# Designing a minibinder against archaeal prefoldin subunit alpha

The target is prefoldin subunit alpha from Archaea.

Target sequence: MKKMSENEQKFRLALSQLNAYEQQAQVLEGRIEAINQMMEEIARASAALDELKNMVPDQEILVSLGAGTFLKARVAERERVVFQVGAGVVIEKSVDEVKAKLSERQGELQKSLQTTAQQLDAIVRRARELNRQVQDLAAKISEERGLR

Starting binder sequence: QKKSKESFFKALLKLLSKAGINDLLDALDNGSDPEEARKKIAEVGKSVLKEAKRKGELDDEEEEKLRTIFDVLKALAS

Here is the predicted structure of the unmutated complex.
């Protein structure tokens, strides 16, 4: 077993804790990105429903097939859409009803985003203080061991 | 001052993430291969410092502090 000074033991503990905070921050950052992606998807769907209201009957649109390839199609229905309500179940709803549900979902995601961002901020603040301790301990250990 | 602290903090977190610091800290407890641990710390340290210098993210004092952390980690892996 290696003999370690008190400062070396504290340094190892501080690094371990800092790494744990980094891992937690990465999880929270991933959640924030996922929430933002869902909110973007909702915003695009809502905008498309607004465009649907302004289309002429049987309007021609382009449907992406991928790899820069598109299919010409015509909009068959402008007043009702099919909406997924969970568990793989879809139902037909009016455009206005779907926009209301999308707006409600957007509000829920915004609240979740705020909560998650607050959690991340708290972890980052603790990690910054620990980072200062790591720097101070490293300097003390460097002097103790004559590393420079 | 606030911007400088943010850059150093990000550099240290990148070190911890890339080095697999949990594995290194476990190796310090077990002492299974100190030379391999020192080599990994040195390799990751060079990469992190080189990237931070290229981006101009660290001043000279911050670079020295980060290098000190690398040196301490290598010494503890002995």
């Amino acid at each position: 077993m290696k003999k370690m000074s008190e400062n070396e033991q504290k340094f190892r503990l501080a690094l371990s804790q800092l790494n744990a905070y980094e891992q937690q921050a990465q999880v929270l950052e991933g959640r924030i990105e996922a929430i933002n992606q869902m909110m973007e998807e909702i915003a695009r769907a809502s905008a498309a429903l607004d465009e649907l209201k302004n289309m002429v009957p049987d309007q021609e649109i382009l449907v992406s097939l991928g790899a820069g390839t598109f299919l010409k199609a015509r909009v068959a229905e402008r007043e009702r859409v099919v909406f997924q309500v969970g568990a793989g179940v879809v139902i037909e709803k009016s455009v206005d009803e779907v926009k209301a549900k999308l707006s409600e979902r957007q509000g829920e995601l915004q609240k979740s985003l705020q909560t998650t961002a607050q959690q991340l901020d708290a972890i980052v603040r603790r990690a910054r203080e620990l980072n200062r301790q790591v720097q101070d301990l490293a300097a003390k250990i460097s002097e103790e061991r004559g590393l420079r | 001052q606030k911007k400088s602290k943010e850059s150093f903090f990000k550099a240290l977190l990148k070190l911890l993430s890339k080095a697999g610091i949990n594995d290194l800290l476990d190796a310090l407890d077990n002492g299974s291969d100190p030379e391999e641990a020192r080599k990994k710390i040195a390799e990751v340290g060079k990469s992190v410092l080189k990237e931070a210098k290229r981006k101009g993210e660290l001043d000279d004092e911050e670079e020295e502090k980060l290098r000190t952390i690398f040196d301490v980690l290598k010494a503890l892996a002995s």

All structures and binding effects described here are predicted by computation, and none has been measured.

## Step 1: D71E

Asp71, on the binder's fourth helix, only grazes the target's Leu147 and Arg148. What does lengthening it with D71E do?

The ranking is essentially unchanged, so the starting sequence remains the working design. Glu71 brushes Leu147 alone. Elsewhere, binder Glu64 loses its salt bridge to target Arg148 and binder Leu25 leaves target Leu15, suggesting that neither contact is decisive.

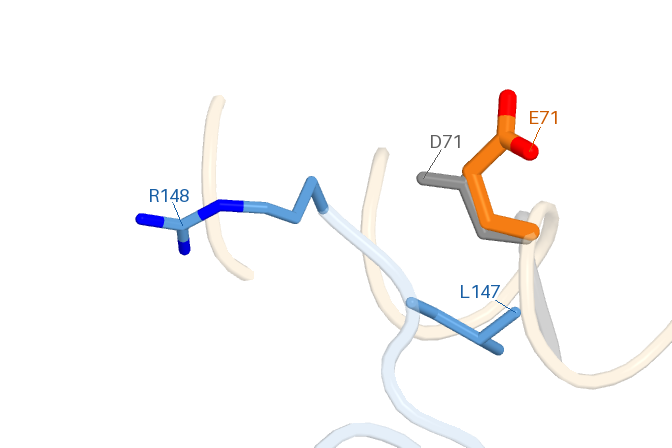
D71E beside target Leu147 and Arg148, with the old side chain gray, the new one orange and target residues blue. These views use one predicted model apiece and draw its polar contacts as dashes; the description keeps to bonds found in a majority of the models.

## Step 2: L13Y

In the binder's first helix, Leu13 packs against target Leu18 and Glu22. How does an aromatic ring fare here, in L13Y?

The variant ranks about level and is set aside. Tyr13 keeps the contact with Glu22 but not Leu18, so its extra bulk seems to bring no net gain.

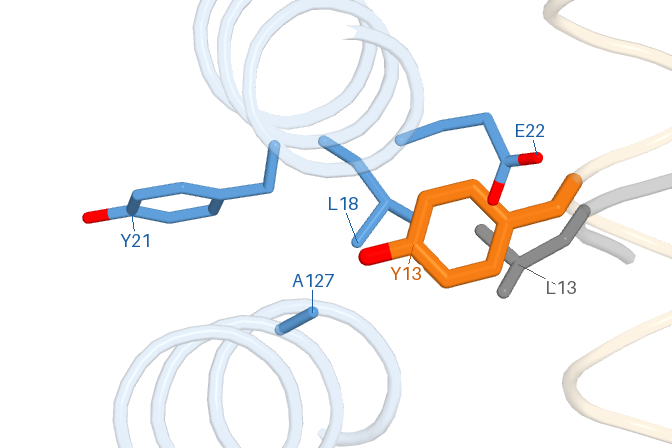
L13Y with target Leu18, Tyr21, Glu22 and Ala127.

## Step 3: F8W+F9H+N22D

On the first helix, binder Phe8 skims target Asn131 and Gln135, while Phe9 rests on Ala127, Arg128 and Asn131. On the second, binder Asn22 hydrogen-bonds to target Asn19. What follows from F8W+F9H+N22D?

The modelled interface is about as good as before, and the working design stays. Trp8 packs on target Gln135, His9 touches Arg128 and hydrogen-bonds to Asn131, and Asp22 preserves the bond to Asn19. Binder Leu13 loses target Glu22, and the Glu64 salt bridge goes too. Gains and losses may simply cancel.

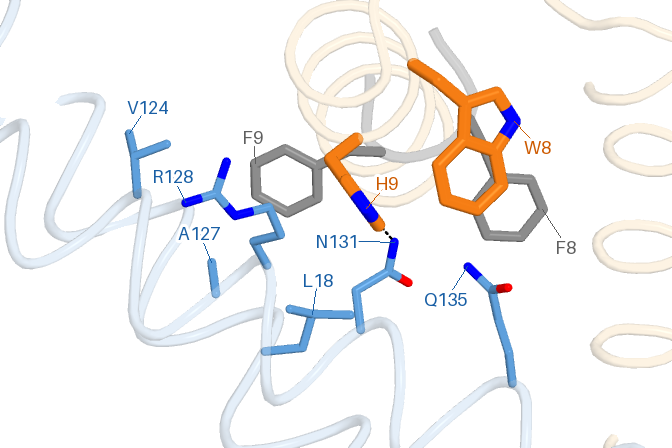
F9H and F8W with target Leu18, Ala127, Arg128, Asn131 and Gln135.

## Step 4: R67E+L73Y+A77D

Along the binder's fourth helix, Arg67 just reaches target Arg148, Leu73 lies against target Phe11 and Leu15, and Ala77 has no steady partner. How does R67E+L73Y+A77D rank?

It ranks far lower and is dropped. With no reliable placement on the target, there are no new contacts to read. A bulky, hydroxyl-bearing tyrosine may fit the hydrophobic patch poorly, but the added acids could also be responsible.

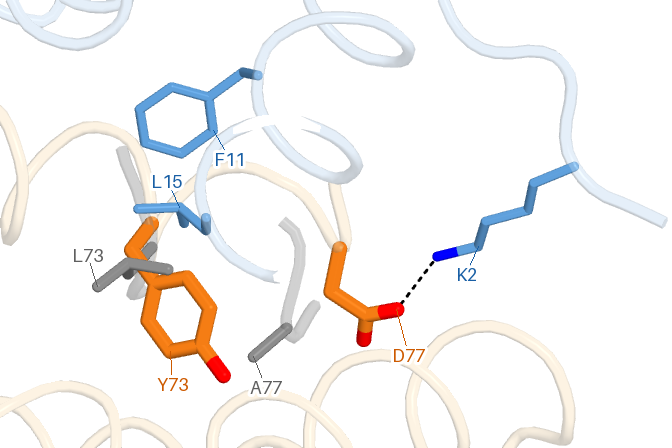
L73Y and A77D with target Lys2, Phe11 and Leu15.

## Step 5: S78D

The binder's terminal Ser78 makes glancing contact with target Lys2. Does a negative charge, through S78D, make a difference?

The ranking hardly moves, and serine stays. Asp78 forms a backbone hydrogen bond with Lys2, but both sit near chain ends, where flexibility probably makes such a bond worth little.

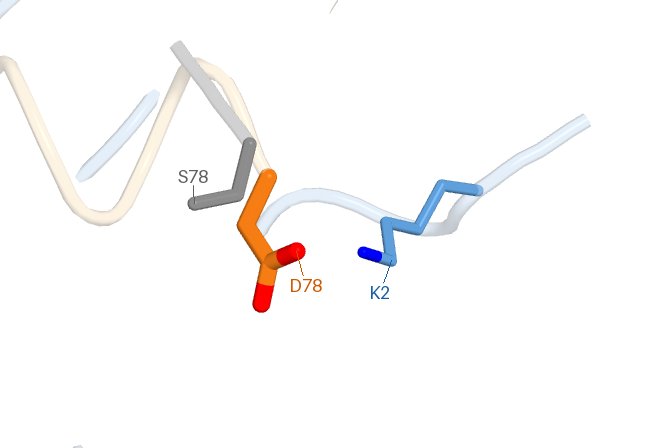
S78D beside target Lys2.

## Step 6: E6T+L13V+L25A

Binder Glu6, on the first helix, forms a salt bridge with target Arg128. Binder Leu13 covers target Leu18 and Glu22, and Leu25, on the second helix, meets target Leu15 and Ser16. What happens when E6T+L13V+L25A shortens all three?

The modelled interface deteriorates, and the mutations are discarded. Thr6 has no stable contact, Val13 retains only target Glu22, and Ala25 scarcely reaches target Arg12. The binder's Glu64 salt bridge also disappears. Lost packing and charge pairing are the likely cost, though no single mutation can be blamed.

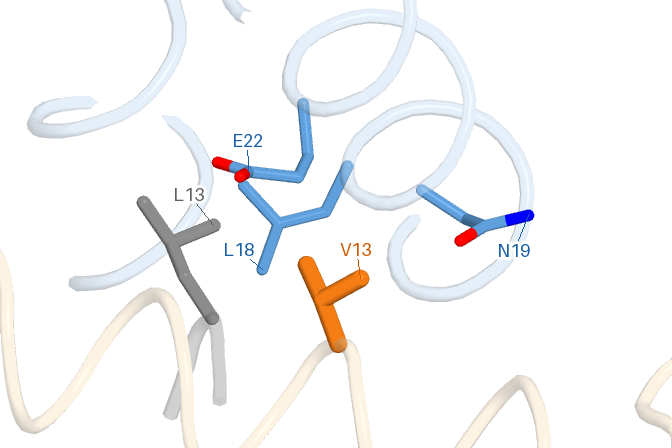
L13V with target Leu18, Asn19 and Glu22.

## Step 7: D71F

Binder Asp71 lies at the fringe of the interface, lightly touching target Leu147 and Arg148. What if D71F puts a hydrophobic ring there?

The variant ranks much lower, with no dependable binding pose, and is rejected. Since glutamate was tolerated, this position may prefer an acidic or polar side chain. The faint original contacts do not explain so large a fall.

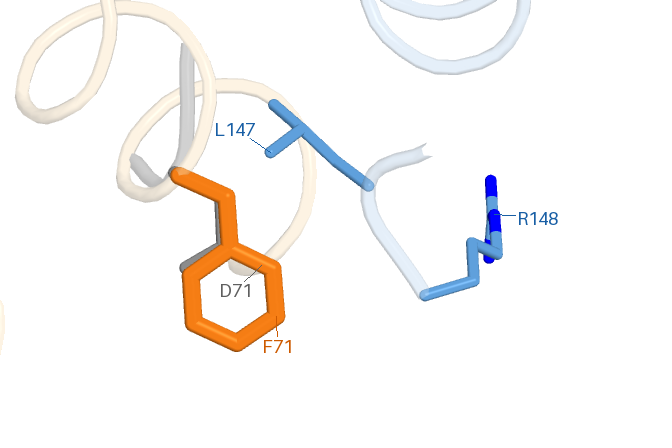
D71F with target Leu147 and Arg148.

## Step 8: F9L+L13Y+L25F

Binder Phe9 sits on target Ala127, Arg128 and Asn131, binder Leu13 on target Leu18 and Glu22, and binder Leu25 on target Leu15 and Ser16. How does redistributing the aromatic rings with F9L+L13Y+L25F turn out?

This design ranks higher and becomes the working design. Leu9 keeps the old partners and adds target Leu18, while Tyr13 now contacts both Leu18 and Glu22. Phe25 packs on target Arg12 and Leu15, with a backbone hydrogen bond to Arg12. Binder Leu16 also gains target Leu15.

The likely benefit is more complete burial of the target's Leu15 and Leu18. L13Y alone was neutral, so the gain appears to need at least one of its companions.

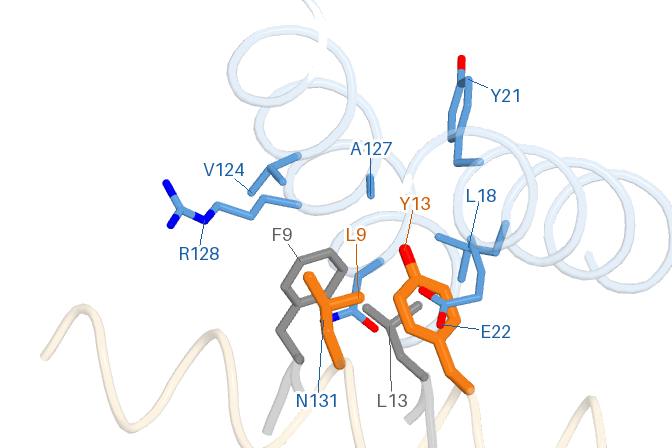
F9L and L13Y with target Leu18, Glu22, Ala127, Arg128 and Asn131.

## Step 9: D71E

In the new working design, binder Asp71 grazes only target Leu147. What does D71E do in this setting?

Again the ranking holds steady, and aspartate stays. Glu71 makes the same faint contact, so the two acids look interchangeable here.

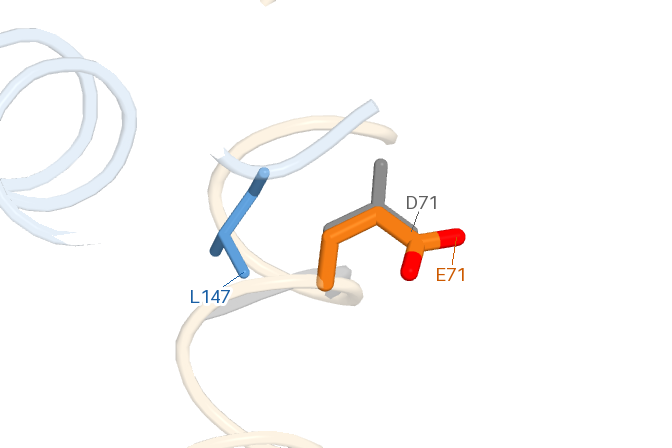
D71E beside target Leu147.

## Step 10: L9P+D29L+L73F

Binder Leu9 contacts target Leu18, Ala127, Arg128 and Asn131. Binder Asp29, on the second helix, pairs with target Arg12, and binder Leu73 packs on target Phe11 and Leu15. Where does L9P+D29L+L73F land?

It ranks far below the working design and is abandoned. Pro9 only brushes Asn131, Leu29 touches Arg12 without a salt bridge, and Phe73 keeps Leu15 but loses Phe11. Binder Phe25 also loses its backbone bond, and binder Lys65 its packing on target Gln135. Proline lacks the amide hydrogen a helix needs and may distort this one, although all three mutations give something up.

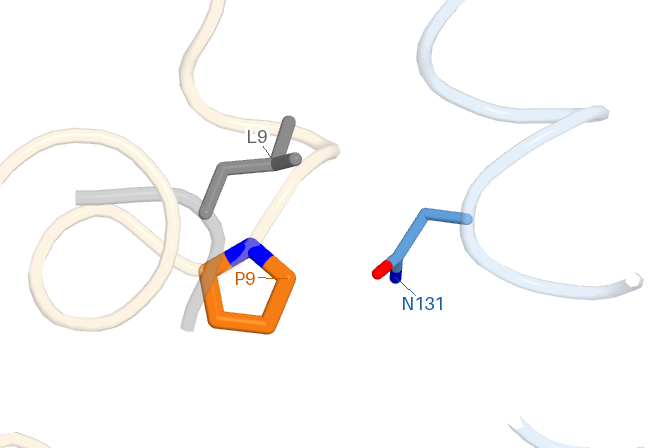
L9P near target Asn131, with the old binder laid onto the new pose.

## Step 11: L15F

The binder's own Leu15, in its first helix, has no steady contact with the target. What comes of L15F?

The modelled interface improves, and the mutation joins the working design. Phe15 has no steady target contact either, but other binder residues change partners. Leu16 and Ile21 now pack on target Asn19, and Asn22 hydrogen-bonds to target Ser16, while Lys65 loses packing on target Gln135. The effect therefore seems indirect: the ring may adjust how the binder's helices sit together.

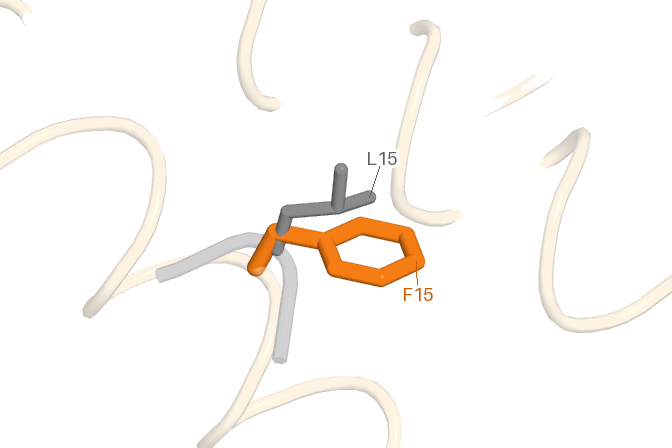
L15F, with no target residue close enough to be drawn.

## Step 12: L12Y

Binder Leu12, also in the first helix, packs against target Leu15. What is the effect of enlarging it with L12Y?

The modelled interface deteriorates sharply, so leucine stays. Tyr12 finds no steady partner, binder Leu9 loses target Leu18 and Ala127, and binder Leu16 loses target Leu15. The tyrosine is probably too large or too polar for this spot and displaces its neighbours.

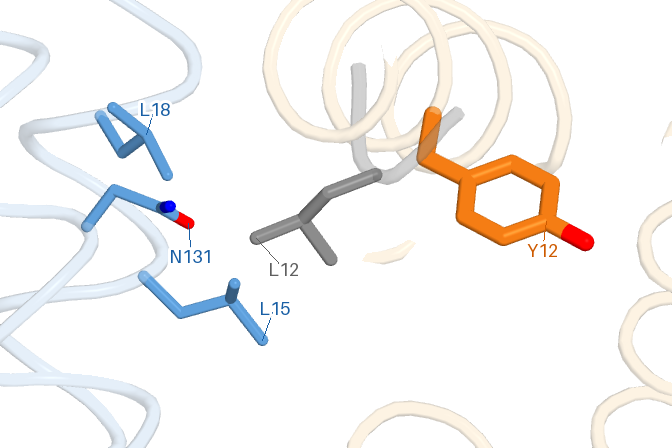
L12Y with target Leu15, Leu18 and Asn131.

## Step 13: K2Q+F25H+A77E

Near the binder's ends, Lys2 and Ala77 lack stable target contacts, whereas binder Phe25 lies on target Arg12 and Leu15. How does K2Q+F25H+A77E compare?

It ranks much the same and is not carried forward. Gln2 skims target Arg128, and Glu77 skims target Lys2. His25 packs on target Arg12 and forms hydrogen bonds with its backbone and with Ser16. Binder Ile21 picks up target Leu15, and binder Leu28 picks up Arg12. These additions may offset the lost contact between Phe25 and Leu15.

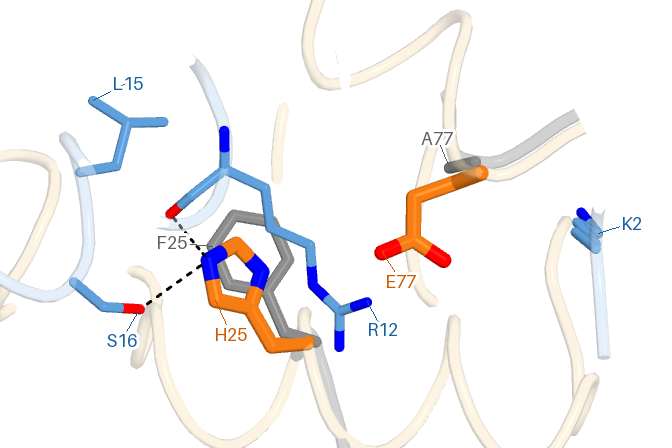
F25H and A77E with target Lys2, Arg12, Leu15 and Ser16.

## Step 14: L76Q

At the end of the binder's fourth helix, Leu76 packs on target Glu8, Phe11 and Arg12. What happens with the polar replacement L76Q?

There is no appreciable change in rank, and leucine is retained. Gln76 keeps only Arg12, and binder Lys65 loses a hydrogen bond to target Gln135. The contacts alone do not explain this tolerance, though a position near the edge may leave the amide access to water.

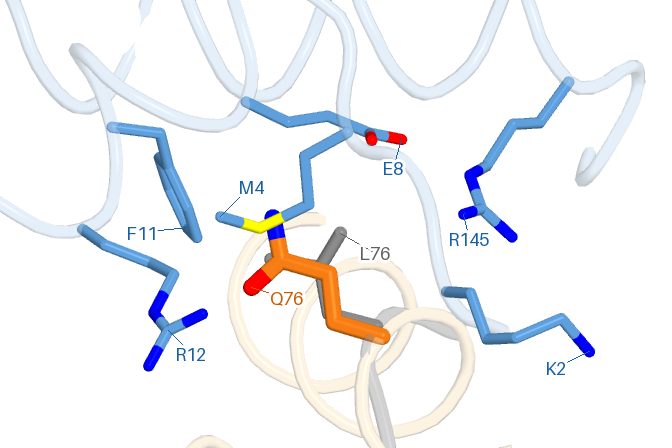
L76Q with target Glu8, Phe11, Arg12 and Arg145.

## Step 15: L16Y+I69K+S78Q

Binder Leu16, in the first helix, touches target Leu15, Leu18 and Asn19. Binder Ile69, in the fourth, packs on target Phe11 and Val134, and the terminal Ser78 grazes target Lys2. How does L16Y+I69K+S78Q fare?

It ranks far lower, cannot be placed confidently on the target, and is dropped. Burying lysine's charge against Phe11 and Val134 would be costly, and tyrosine might crowd the target's leucines. Either is a plausible cause, but neither was tested alone.

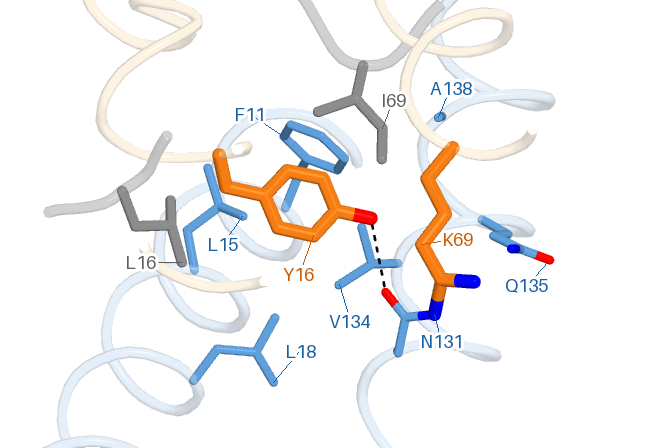
L16Y and I69K with target Phe11, Leu15, Leu18 and Val134.

## Step 16: T68D+V72K+L76S

On the binder's fourth helix, Thr68 rests on target Ala138, Val72 on Phe11, Ala138, Ile141 and Ser142, and Leu76 on Glu8, Phe11 and Arg12. What does T68D+V72K+L76S do to this face?

The modelled interface deteriorates severely, leaving no trustworthy pose, and the working design stands. Charges at 68 and 72 probably clash with the largely nonpolar surface opposite. Position 76 tolerated glutamine, but the shorter serine could still contribute.

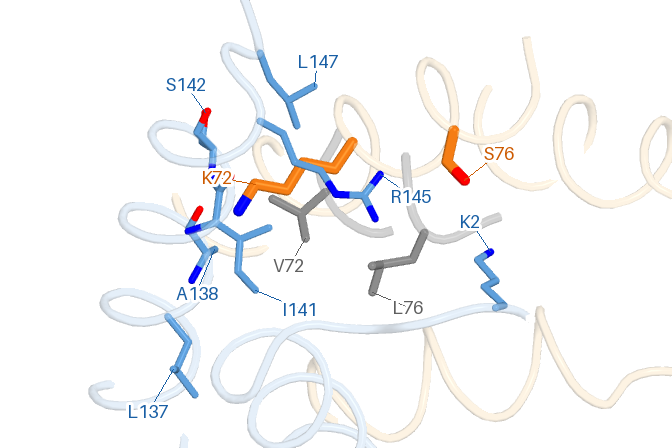
L76S and V72K near target Ala138, Ile141, Ser142 and Arg145, with the variant laid onto the earlier design's pose.

## The final design and what this target wants

The best design carries F9L+L13Y+L15F+L25F. It ranks far higher than the start, and its interface is predicted with confidence.

Final binder sequence: QKKSKESFLKALYKFLSKAGINDLFDALDNGSDPEEARKKIAEVGKSVLKEAKRKGELDDEEEEKLRTIFDVLKALAS

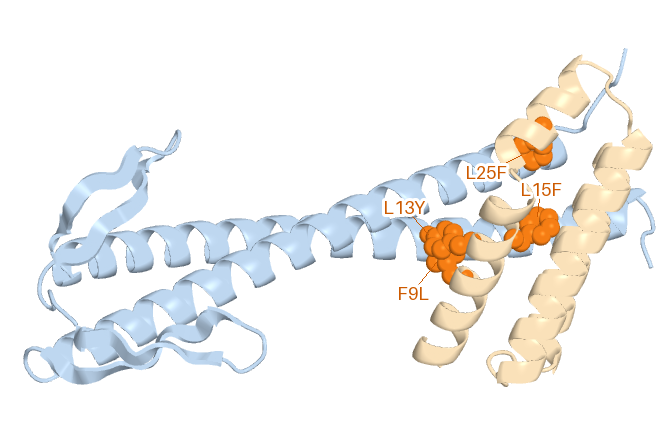
The final complex, with the target pale blue, the binder pale orange and side chains that differ from the start as orange spheres.

The predictions favor close hydrophobic packing on the target's Phe11, Leu15 and Leu18. On the binder's first helix, that means leucines at 9, 12 and 16, alongside Tyr13, with Phe15 apparently helping indirectly. On the second, Phe25 covers target Arg12 and Leu15, and histidine may also serve. On the fourth, aliphatic Ile69, Val72 and Leu73 surround target Phe11, while Ile69 and Val72 also reach Val134 and Ile141, respectively.

Polar contacts border this core. Binder Glu6 and Asp29 pair with target Arg128 and Arg12, binder Asn22 bonds to target Ser16, and binder Ala75 makes a backbone bond with target Arg145. Position 71 accepts either acid, 76 tolerates glutamine, and 78 tolerates aspartate.

The predictions most clearly disfavor tyrosine at 12 and phenylalanine at 71. On the weaker evidence of combined mutations, they also argue against proline at 9, aromatics at 16 or 73, charges at 68, 69 or 72, and shortening positions 6, 13 and 25 together.